# Fitting a minibinder to N-(5'-phosphoribosyl)anthranilate isomerase

A phenylalanine sits on a helix of N-(5'-phosphoribosyl)anthranilate isomerase from Pseudomonadota, offering an aromatic ring beside a set of beta strands. This is our target site, and a 63-residue minibinder starts out meeting it mainly with two strands and a helix.

Target sequence: MRTRVKICGITRRQDADFAVKSGVDAIGLVFYEPSPRAVTMAQAAAITAQLPPFVSVVGLFVDATPEKVLQTLEQVPLSLLQFHGNESAEYCAQFNMPYIKAVRMQTATDLIQAANHFSGASALLLDSYQQGVPGEPDRPLTGP

Starting binder: VDTVIIRFSLKSAGGKRKIRRLIRRLHRGRYTPEEVEEMAEEALDDDDDDGVDVDLEPEVPLN

Co-folded model of the target and the binder:
Amino acid sequence: MRTRVKICGITRRQDADFAVKSGVDAIGLVFYEPSPRAVTMAQAAAITAQLPPFVSVVGLFVDATPEKVLQTLEQVPLSLLQFHGNESAEYCAQFNMPYIKAVRMQTATDLIQAANHFSGASALLLDSYQQGVPGEPDRPLTGP
Amino acid sequence: VDTVIIRFSLKSAGGKRKIRRLIRRLHRGRYTPEEVEEMAEEALDDDDDDGVDVDLEPEVPLN
Repeated sequence: MRTRVKICGITRRQDADFAVKSGVDAIGLVFYEPSPRAVTMAQAAAITAQLPPFVSVVGLFVDATPEKVLQTLEQVPLSLLQFHGNESAEYCAQFNMPYIKAVRMQTATDLIQAANHFSGASALLLDSYQQGVPGEPDRPLTGP
Repeated sequence: VDTVIIRFSLKSAGGKRKIRRLIRRLHRGRYTPEEVEEMAEEALDDDDDDGVDVDLEPEVPLN
């Protein structure tokens, strides 16, 4: 069994084309306006218009209104939703789409409780802190 | 980990080659989060602000 790879934060068609040519399993589009990698629905539709089959298209949302998620689904051919905010399990389930829930976990007990709470999710994404973000201040020399 | 998520901004041909190499290496097997982080750092050691950033987020399948 091999590691699957998703390239997230795609903002241009040429980057989507590069990702597909590189053999990724999925691309991610960010619909959270404060993100420097956010795309509009129109931009996302243009990015995905000519994607070949067999690449999953994941939409990332942070505490979006249900109306925004539904409008995005109408305009962009997403195959998977990713919720990265404080969304409840009920909120995530309402769209009748496969989804990933990002959770901020520090212990194994937290993970078990999150898995029970989001039992309808296809997966949990473990997000204990942000790494590799441009502009992060000093990191210890012994750190990654 | 089952899935590695890469966030990047592609600015140069060198950065593109590094990302393709990393993806190919990741596709060869399964790795610990520590191994993935080391692989990413080795592939992206040229960090002149026009390369790529890698955000490694392990995914735990539920089904």

All the complexes here are computer models, and every binding outcome is predicted rather than measured. Each step mutates the baseline, the best binder so far.

## 1. Val1 and Leu62

Do histidine in place of Val1 and isoleucine in place of Leu62 improve binding? No, predicted binding is worse.

Val1 only grazes the target, while Leu62 nestles among target Ala115, Ala121, Ala123 and Leu124. Isoleucine may fit there poorly, but the variant cannot be placed reliably.

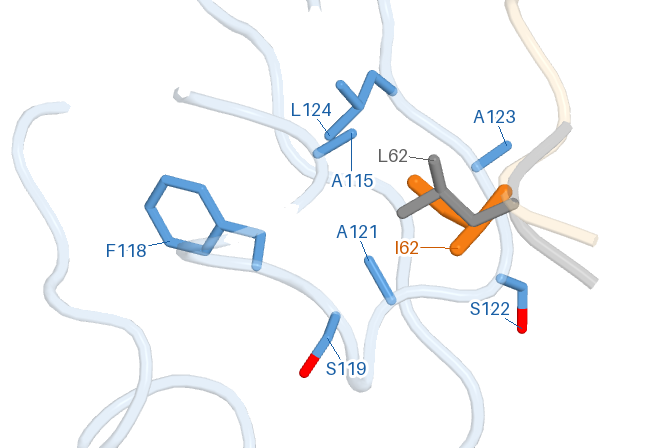
Isoleucine (orange) in place of Leu62 (gray), with target residues including Ala115, Ala121 and Leu124 (blue). In every panel, a dashed line is a polar contact in that particular model; the description keeps to bonds found in a majority of the models.

## 2. Val1, Arg20, Tyr31 and Asp53

Do histidines in place of Val1 and Arg20, glutamine in place of Tyr31 and tyrosine in place of Asp53 sacrifice binding strength? Yes, predicted strength falls.

Only Arg20 has substantial contacts beforehand, with target Phe18 and Ser22. Without a dependable model of the variant, the cause stays open.

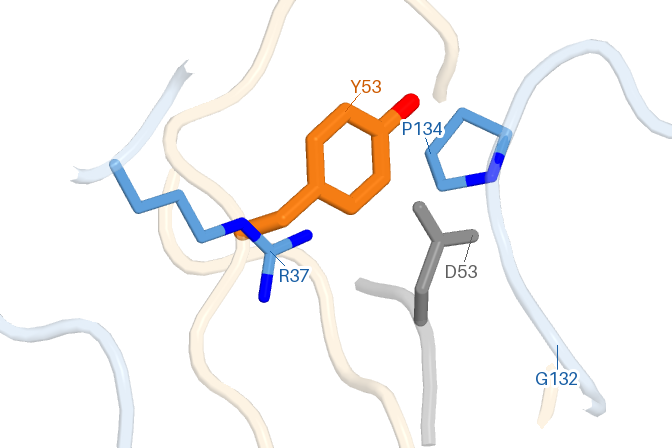
Tyrosine in place of Asp53, overlaid on the baseline pose near target Arg37, Gly132 and Pro134.

## 3. Leu10, Lys16, Leu26 and Glu59

Is the binder better with phenylalanines in place of Leu10 and Leu26, asparagine in place of Lys16 and aspartate in place of Glu59? No, it is predicted comparable, so the baseline stays.

All four positions keep their partners. Binder Phe10 adds target Ile10, while binder Phe8 loses target Phe18, so gains and losses may cancel.

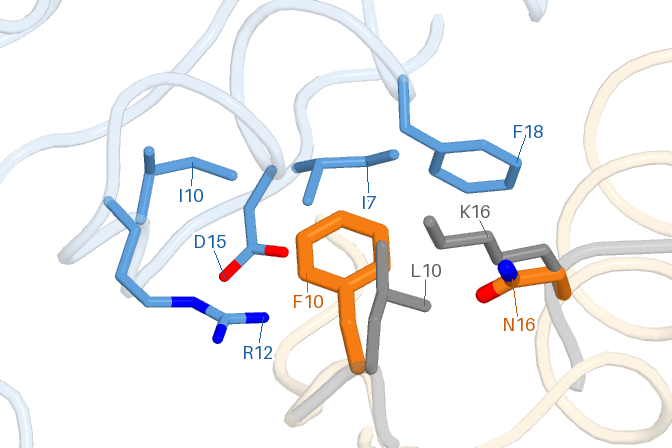
Phenylalanine in place of Leu10 and asparagine in place of Lys16, near target Ile10, Asp15 and Phe18.

## 4. Ile6, Phe8, His27 and Asp55

Are methionine in place of Ile6, tryptophan in place of Phe8, threonine in place of His27 and asparagine in place of Asp55 bad news? Yes, predicted binding suffers.

No convincing pose emerges. Tryptophan could crowd the first strand, and threonine may be too short to replace His27's hydrogen bonds to target Arg2 and Asp25.

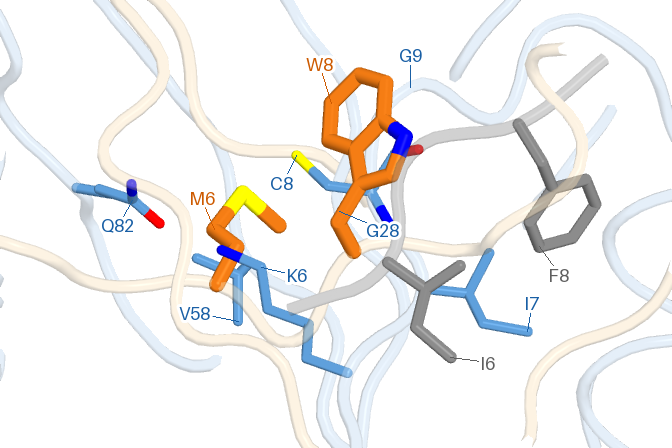
Tryptophan in place of Phe8 and methionine in place of Ile6, overlaid on the baseline pose near target Lys6, Ile7 and Cys8.

## 5. Val4, Arg30, Val54 and Val60

Do aspartate in place of Val4, isoleucines in place of Arg30 and Val60, and leucine in place of Val54 make a stronger partner? No, a weaker one is predicted.

Val4 and Val60 both pair with target strands through their backbones. Aspartate is a poor strand former and may disturb that pairing, though the variant's placement is uncertain.

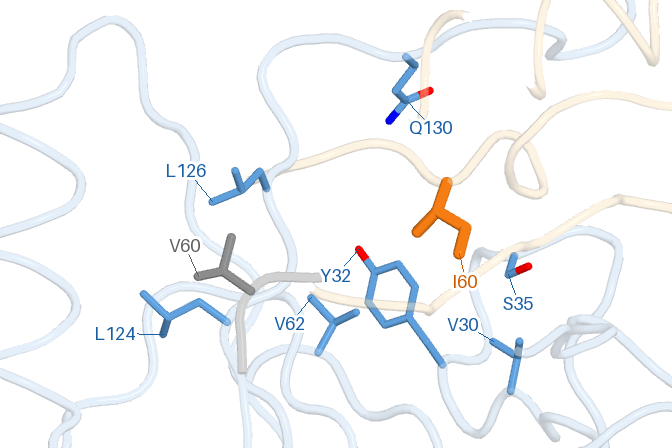
Isoleucine in place of Val60, overlaid on the baseline pose near target Leu124 and Leu126.

## 6. Phe8, His27, Gly29 and Arg30

Does binding improve with valine in place of Phe8, leucines in place of His27 and Arg30, and arginine in place of Gly29? No, the prediction worsens.

His27, Gly29 and Arg30 hold the target's first three residues. Changing them together may loosen that grip, but there is no trustworthy pose to check.

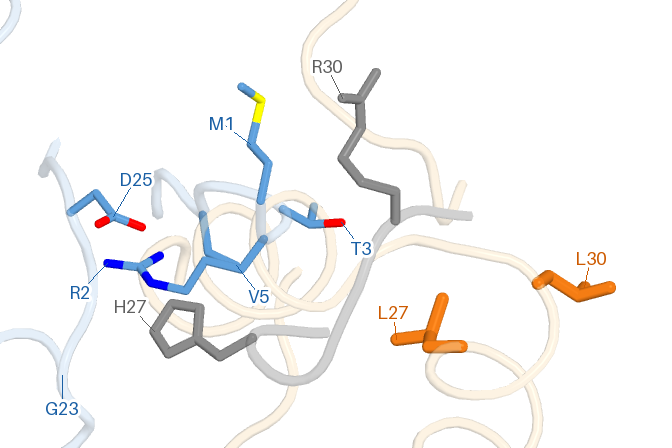
Leucines in place of His27 and Arg30, overlaid on the baseline pose near target Met1, Arg2 and Asp25.

## 7. Arg20 and Ile23

Do lysine in place of Arg20 and glutamate in place of Ile23 cost binding strength? Yes, predicted strength drops.

Ile23, on the binder's first helix, rests against target Val5. A charge plausibly suits that greasy spot badly, although the variant's arrangement is unresolved.

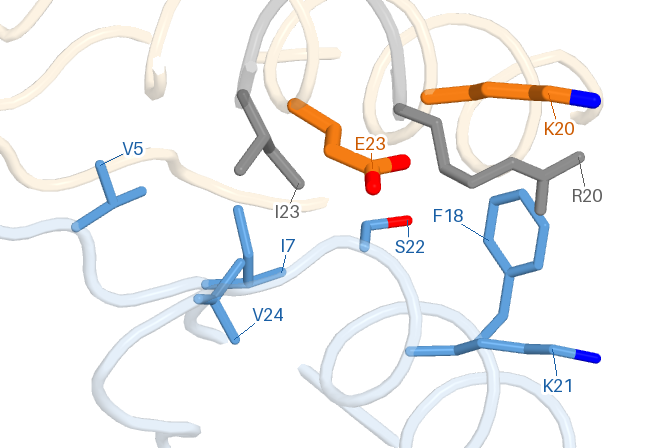
Glutamate in place of Ile23 and lysine in place of Arg20, near target Val5, Phe18 and Ser22.

## 8. Leu10 and Pro58

Is the binder better with glycine in place of Leu10 and serine in place of Pro58? Yes, it is predicted better and becomes the baseline.

Position 10 gives up target Asp15 and Phe18, but binder Phe8 gains contact with target Asp15 and a backbone hydrogen bond to target Cys8. Ser58 keeps the backbone bond to target Leu126. Either mutation may give the strands more freedom to settle.

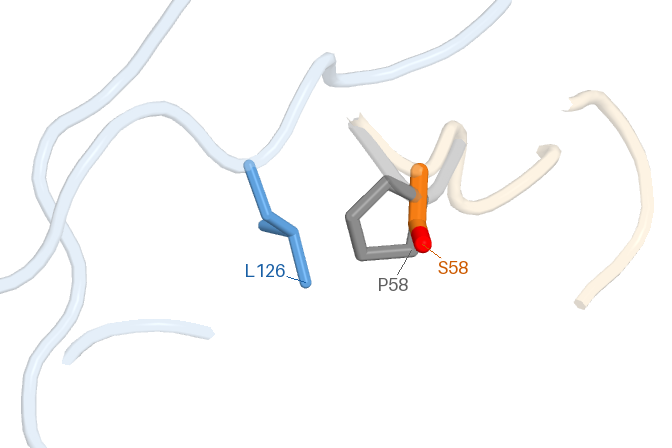
Serine in place of Pro58, beside target Leu126.

## 9. Ile5, Phe8, Ser9 and Lys11

Are threonine in place of Ile5, valine in place of Phe8, lysine in place of Ser9 and methionine in place of Lys11 bad news? No, predicted binding rises greatly, and all four carry forward.

Lys11 lies against target Arg12, a like charge, whereas Met11 meets target Asp15 and Phe18, whose ring suits methionine. Thr5 trades packing for a hydrogen bond to target Lys6, which also gains a salt bridge from binder Glu59. Val8 keeps its backbone pairing, and Lys9 remains peripheral. No single mutation can claim the gain.

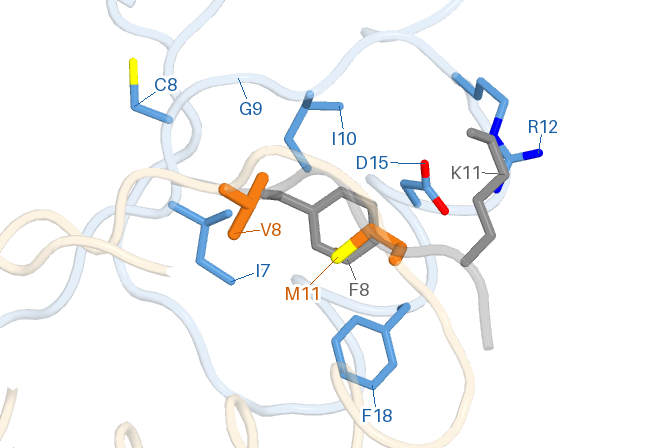
Valine in place of Phe8 and methionine in place of Lys11, near target Ile7, Arg12, Asp15 and Phe18.

## 10. Gly10 and Met11

Do proline in place of Gly10 and arginine in place of Met11 give the target a stronger partner? No, a far weaker one is predicted.

Arg11 loses target Asp15 and Phe18. Pro10 touches target Leu141, but binder Val8 loses its backbone bond to target Cys8. Both a distorted strand and lost packing could contribute.

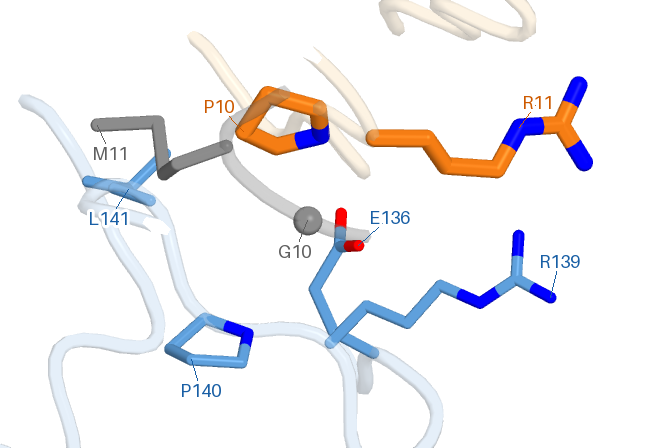
Arginine in place of Met11 and proline in place of Gly10, with the old binder overlaid on the new pose near target Arg139 and Leu141.

## 11. Arg7 and Leu62

Do lysine in place of Arg7 and phenylalanine in place of Leu62 improve binding? No, predicted binding is far worse.

Arg7 hydrogen-bonds to the backbone of target Gly143 and leans on target Pro144. Lys7 instead sits near target Arg37, which may repel it. Phe62 keeps leucine's packing partners and adds target Ser119, but loses the backbone bond to target Ser122, perhaps through its bulk.

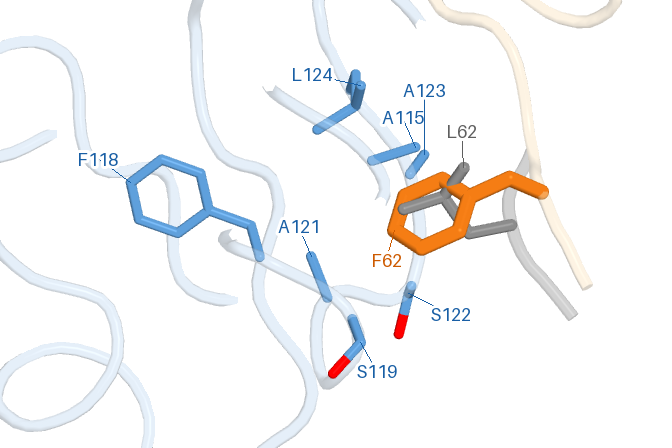
Phenylalanine in place of Leu62, among target Ala115, Ser119, Ser122 and Leu124.

## 12. Lys16 and Arg20

Do methionines in place of Lys16 and Arg20 sacrifice strength? Yes, modelled binding weakens.

Both still touch target Phe18, and Met20 adds target Ser22, but binder Met11 and Ile19 lose the ring. The new side chains may disturb how their neighbors share it.

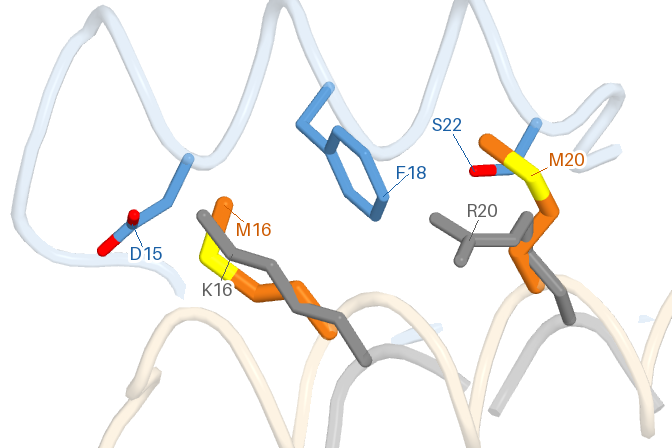
Methionines in place of Arg20 and Lys16, near target Asp15, Phe18 and Ser22.

## 13. His27 and Val60

Is the binder better with tyrosine in place of His27 and phenylalanine in place of Val60? No, it is predicted worse.

Tyr27 packs more widely and keeps the hydrogen bond to target Asp25, trading the one to target Arg2 for the backbone of target Gly23. Phe60 loses its backbone bond to target Leu124, which may outweigh any benefit.

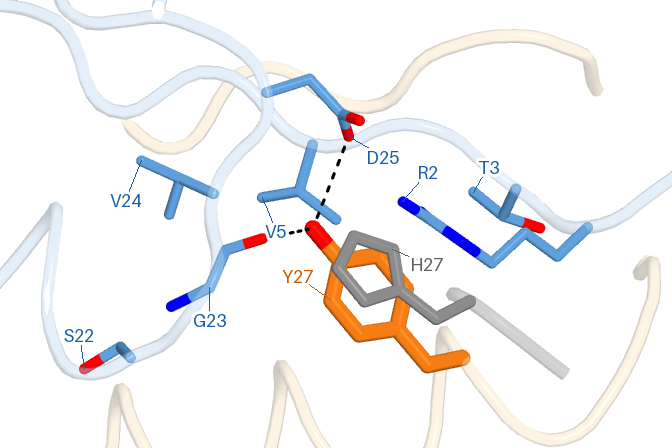
Tyrosine in place of His27, near target Arg2, Val5, Gly23 and Asp25.

## 14. Asp2 and Thr5

Are leucine in place of Asp2 and glutamate in place of Thr5 bad news? Yes, predicted binding suffers badly.

Leu2 keeps the backbone bond to target Arg4, and Glu5 turns a hydrogen bond with target Lys6 into a salt bridge. Binder Val4 loses target Thr3, but these contacts hardly explain so large a drop.

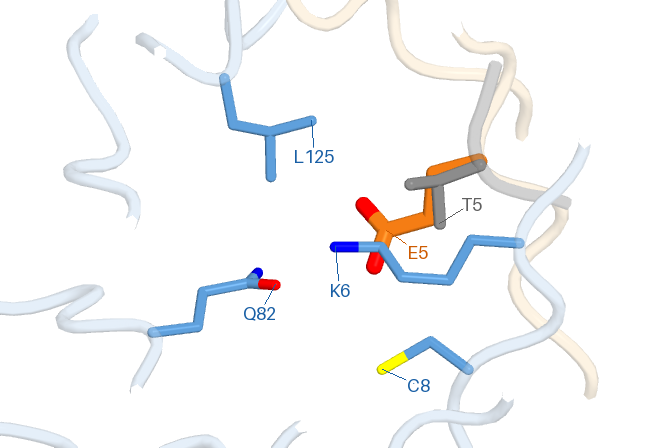
Glutamate in place of Thr5, near target Lys6, Cys8 and Leu125.

## 15. Gly10 and Pro61

Do arginine in place of Gly10 and leucine in place of Pro61 make a stronger partner? Yes, a stronger one is predicted, and it becomes the baseline.

Neither position engages the target much, before or after, so the effect is probably indirect. Binder Ile6, Arg20 and His27 gain target Ile7, Ser22 and Val5 respectively, while binder Val8 and Pro33 lose packing.

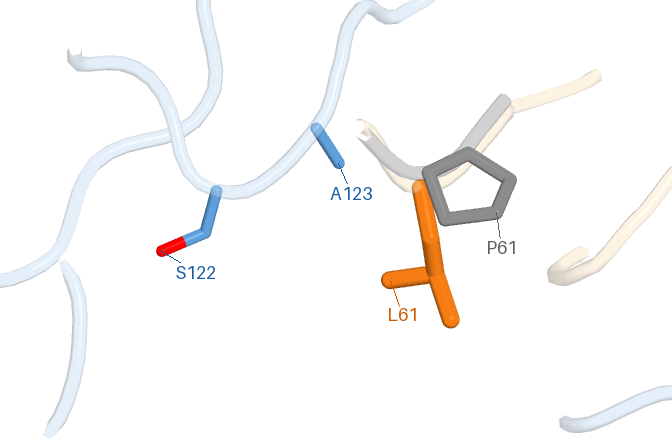
Leucine in place of Pro61, beside target Ser122 and Ala123.

## 16. Ile19 and Gly29

Do leucine in place of Ile19 and arginine in place of Gly29 improve binding? No, predicted binding worsens.

Leu19 still meets target Phe18, and Arg29 keeps glycine's backbone bonds to target Thr3. The contacts leave this result unexplained.

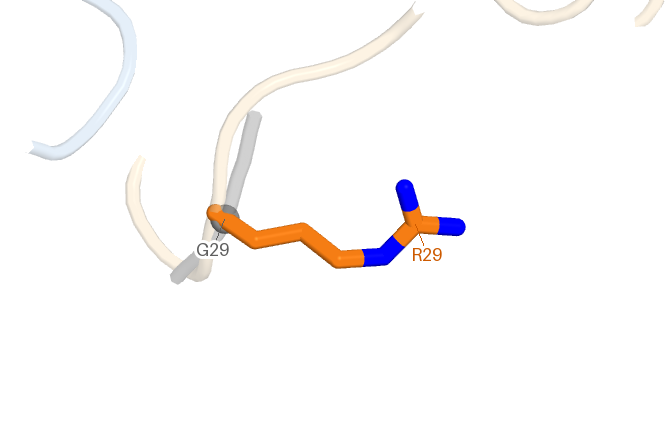
Arginine in place of Gly29, with no target residue close enough to draw.

## What this target wants

The best design comes from step 15 and is predicted to bind far better than the start, with a confidently modelled interface. It carries Thr5, Val8, Lys9, Arg10, Met11, Ser58 and Leu61.

Final binder: VDTVTIRVKRMSAGGKRKIRRLIRRLHRGRYTPEEVEEMAEEALDDDDDDGVDVDLESEVLLN

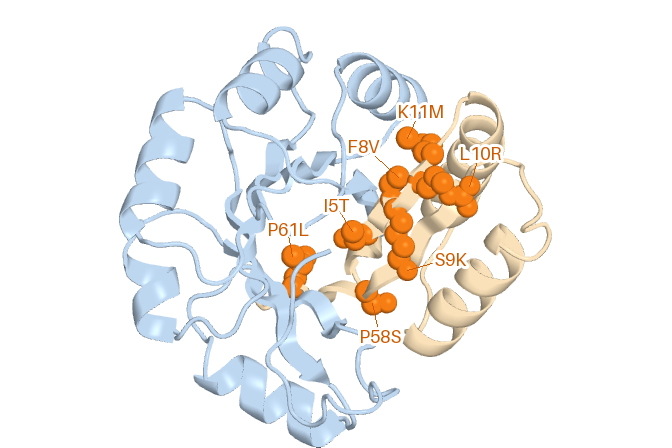
The final complex, with the target pale blue, the binder pale orange and side chains that differ from the start as orange spheres.

The predictions favor backbone pairing along two strands. Binder positions 2, 4, 6 and 8 pair with target Arg4, Lys6 and Cys8, while positions 58, 60 and 62 pair with target Leu126, Leu124 and Ser122. Valine at 60 and leucine at 62 keep bonds that phenylalanines lose.

Around target Phe18, they favor hydrophobic Met11 and Ile19 on the binder, alongside the long, charged Lys16 and Arg20. Nonpolar binder Ile23 and Leu26 cover target Val5. Target Lys6 takes polar partners, the binder's small Thr5 and acidic Glu59. Binder His27, Gly29 and Arg30 hold the target's N-terminus, and binder Arg7 reaches its other end.

Since every mutation comes with others, the warnings are tentative. The predictions disfavor variants with acids at binder positions 4, 5 or 23, aromatic rings at 60 or 62, methionines at both 16 and 20, or proline at 10 together with arginine at 11.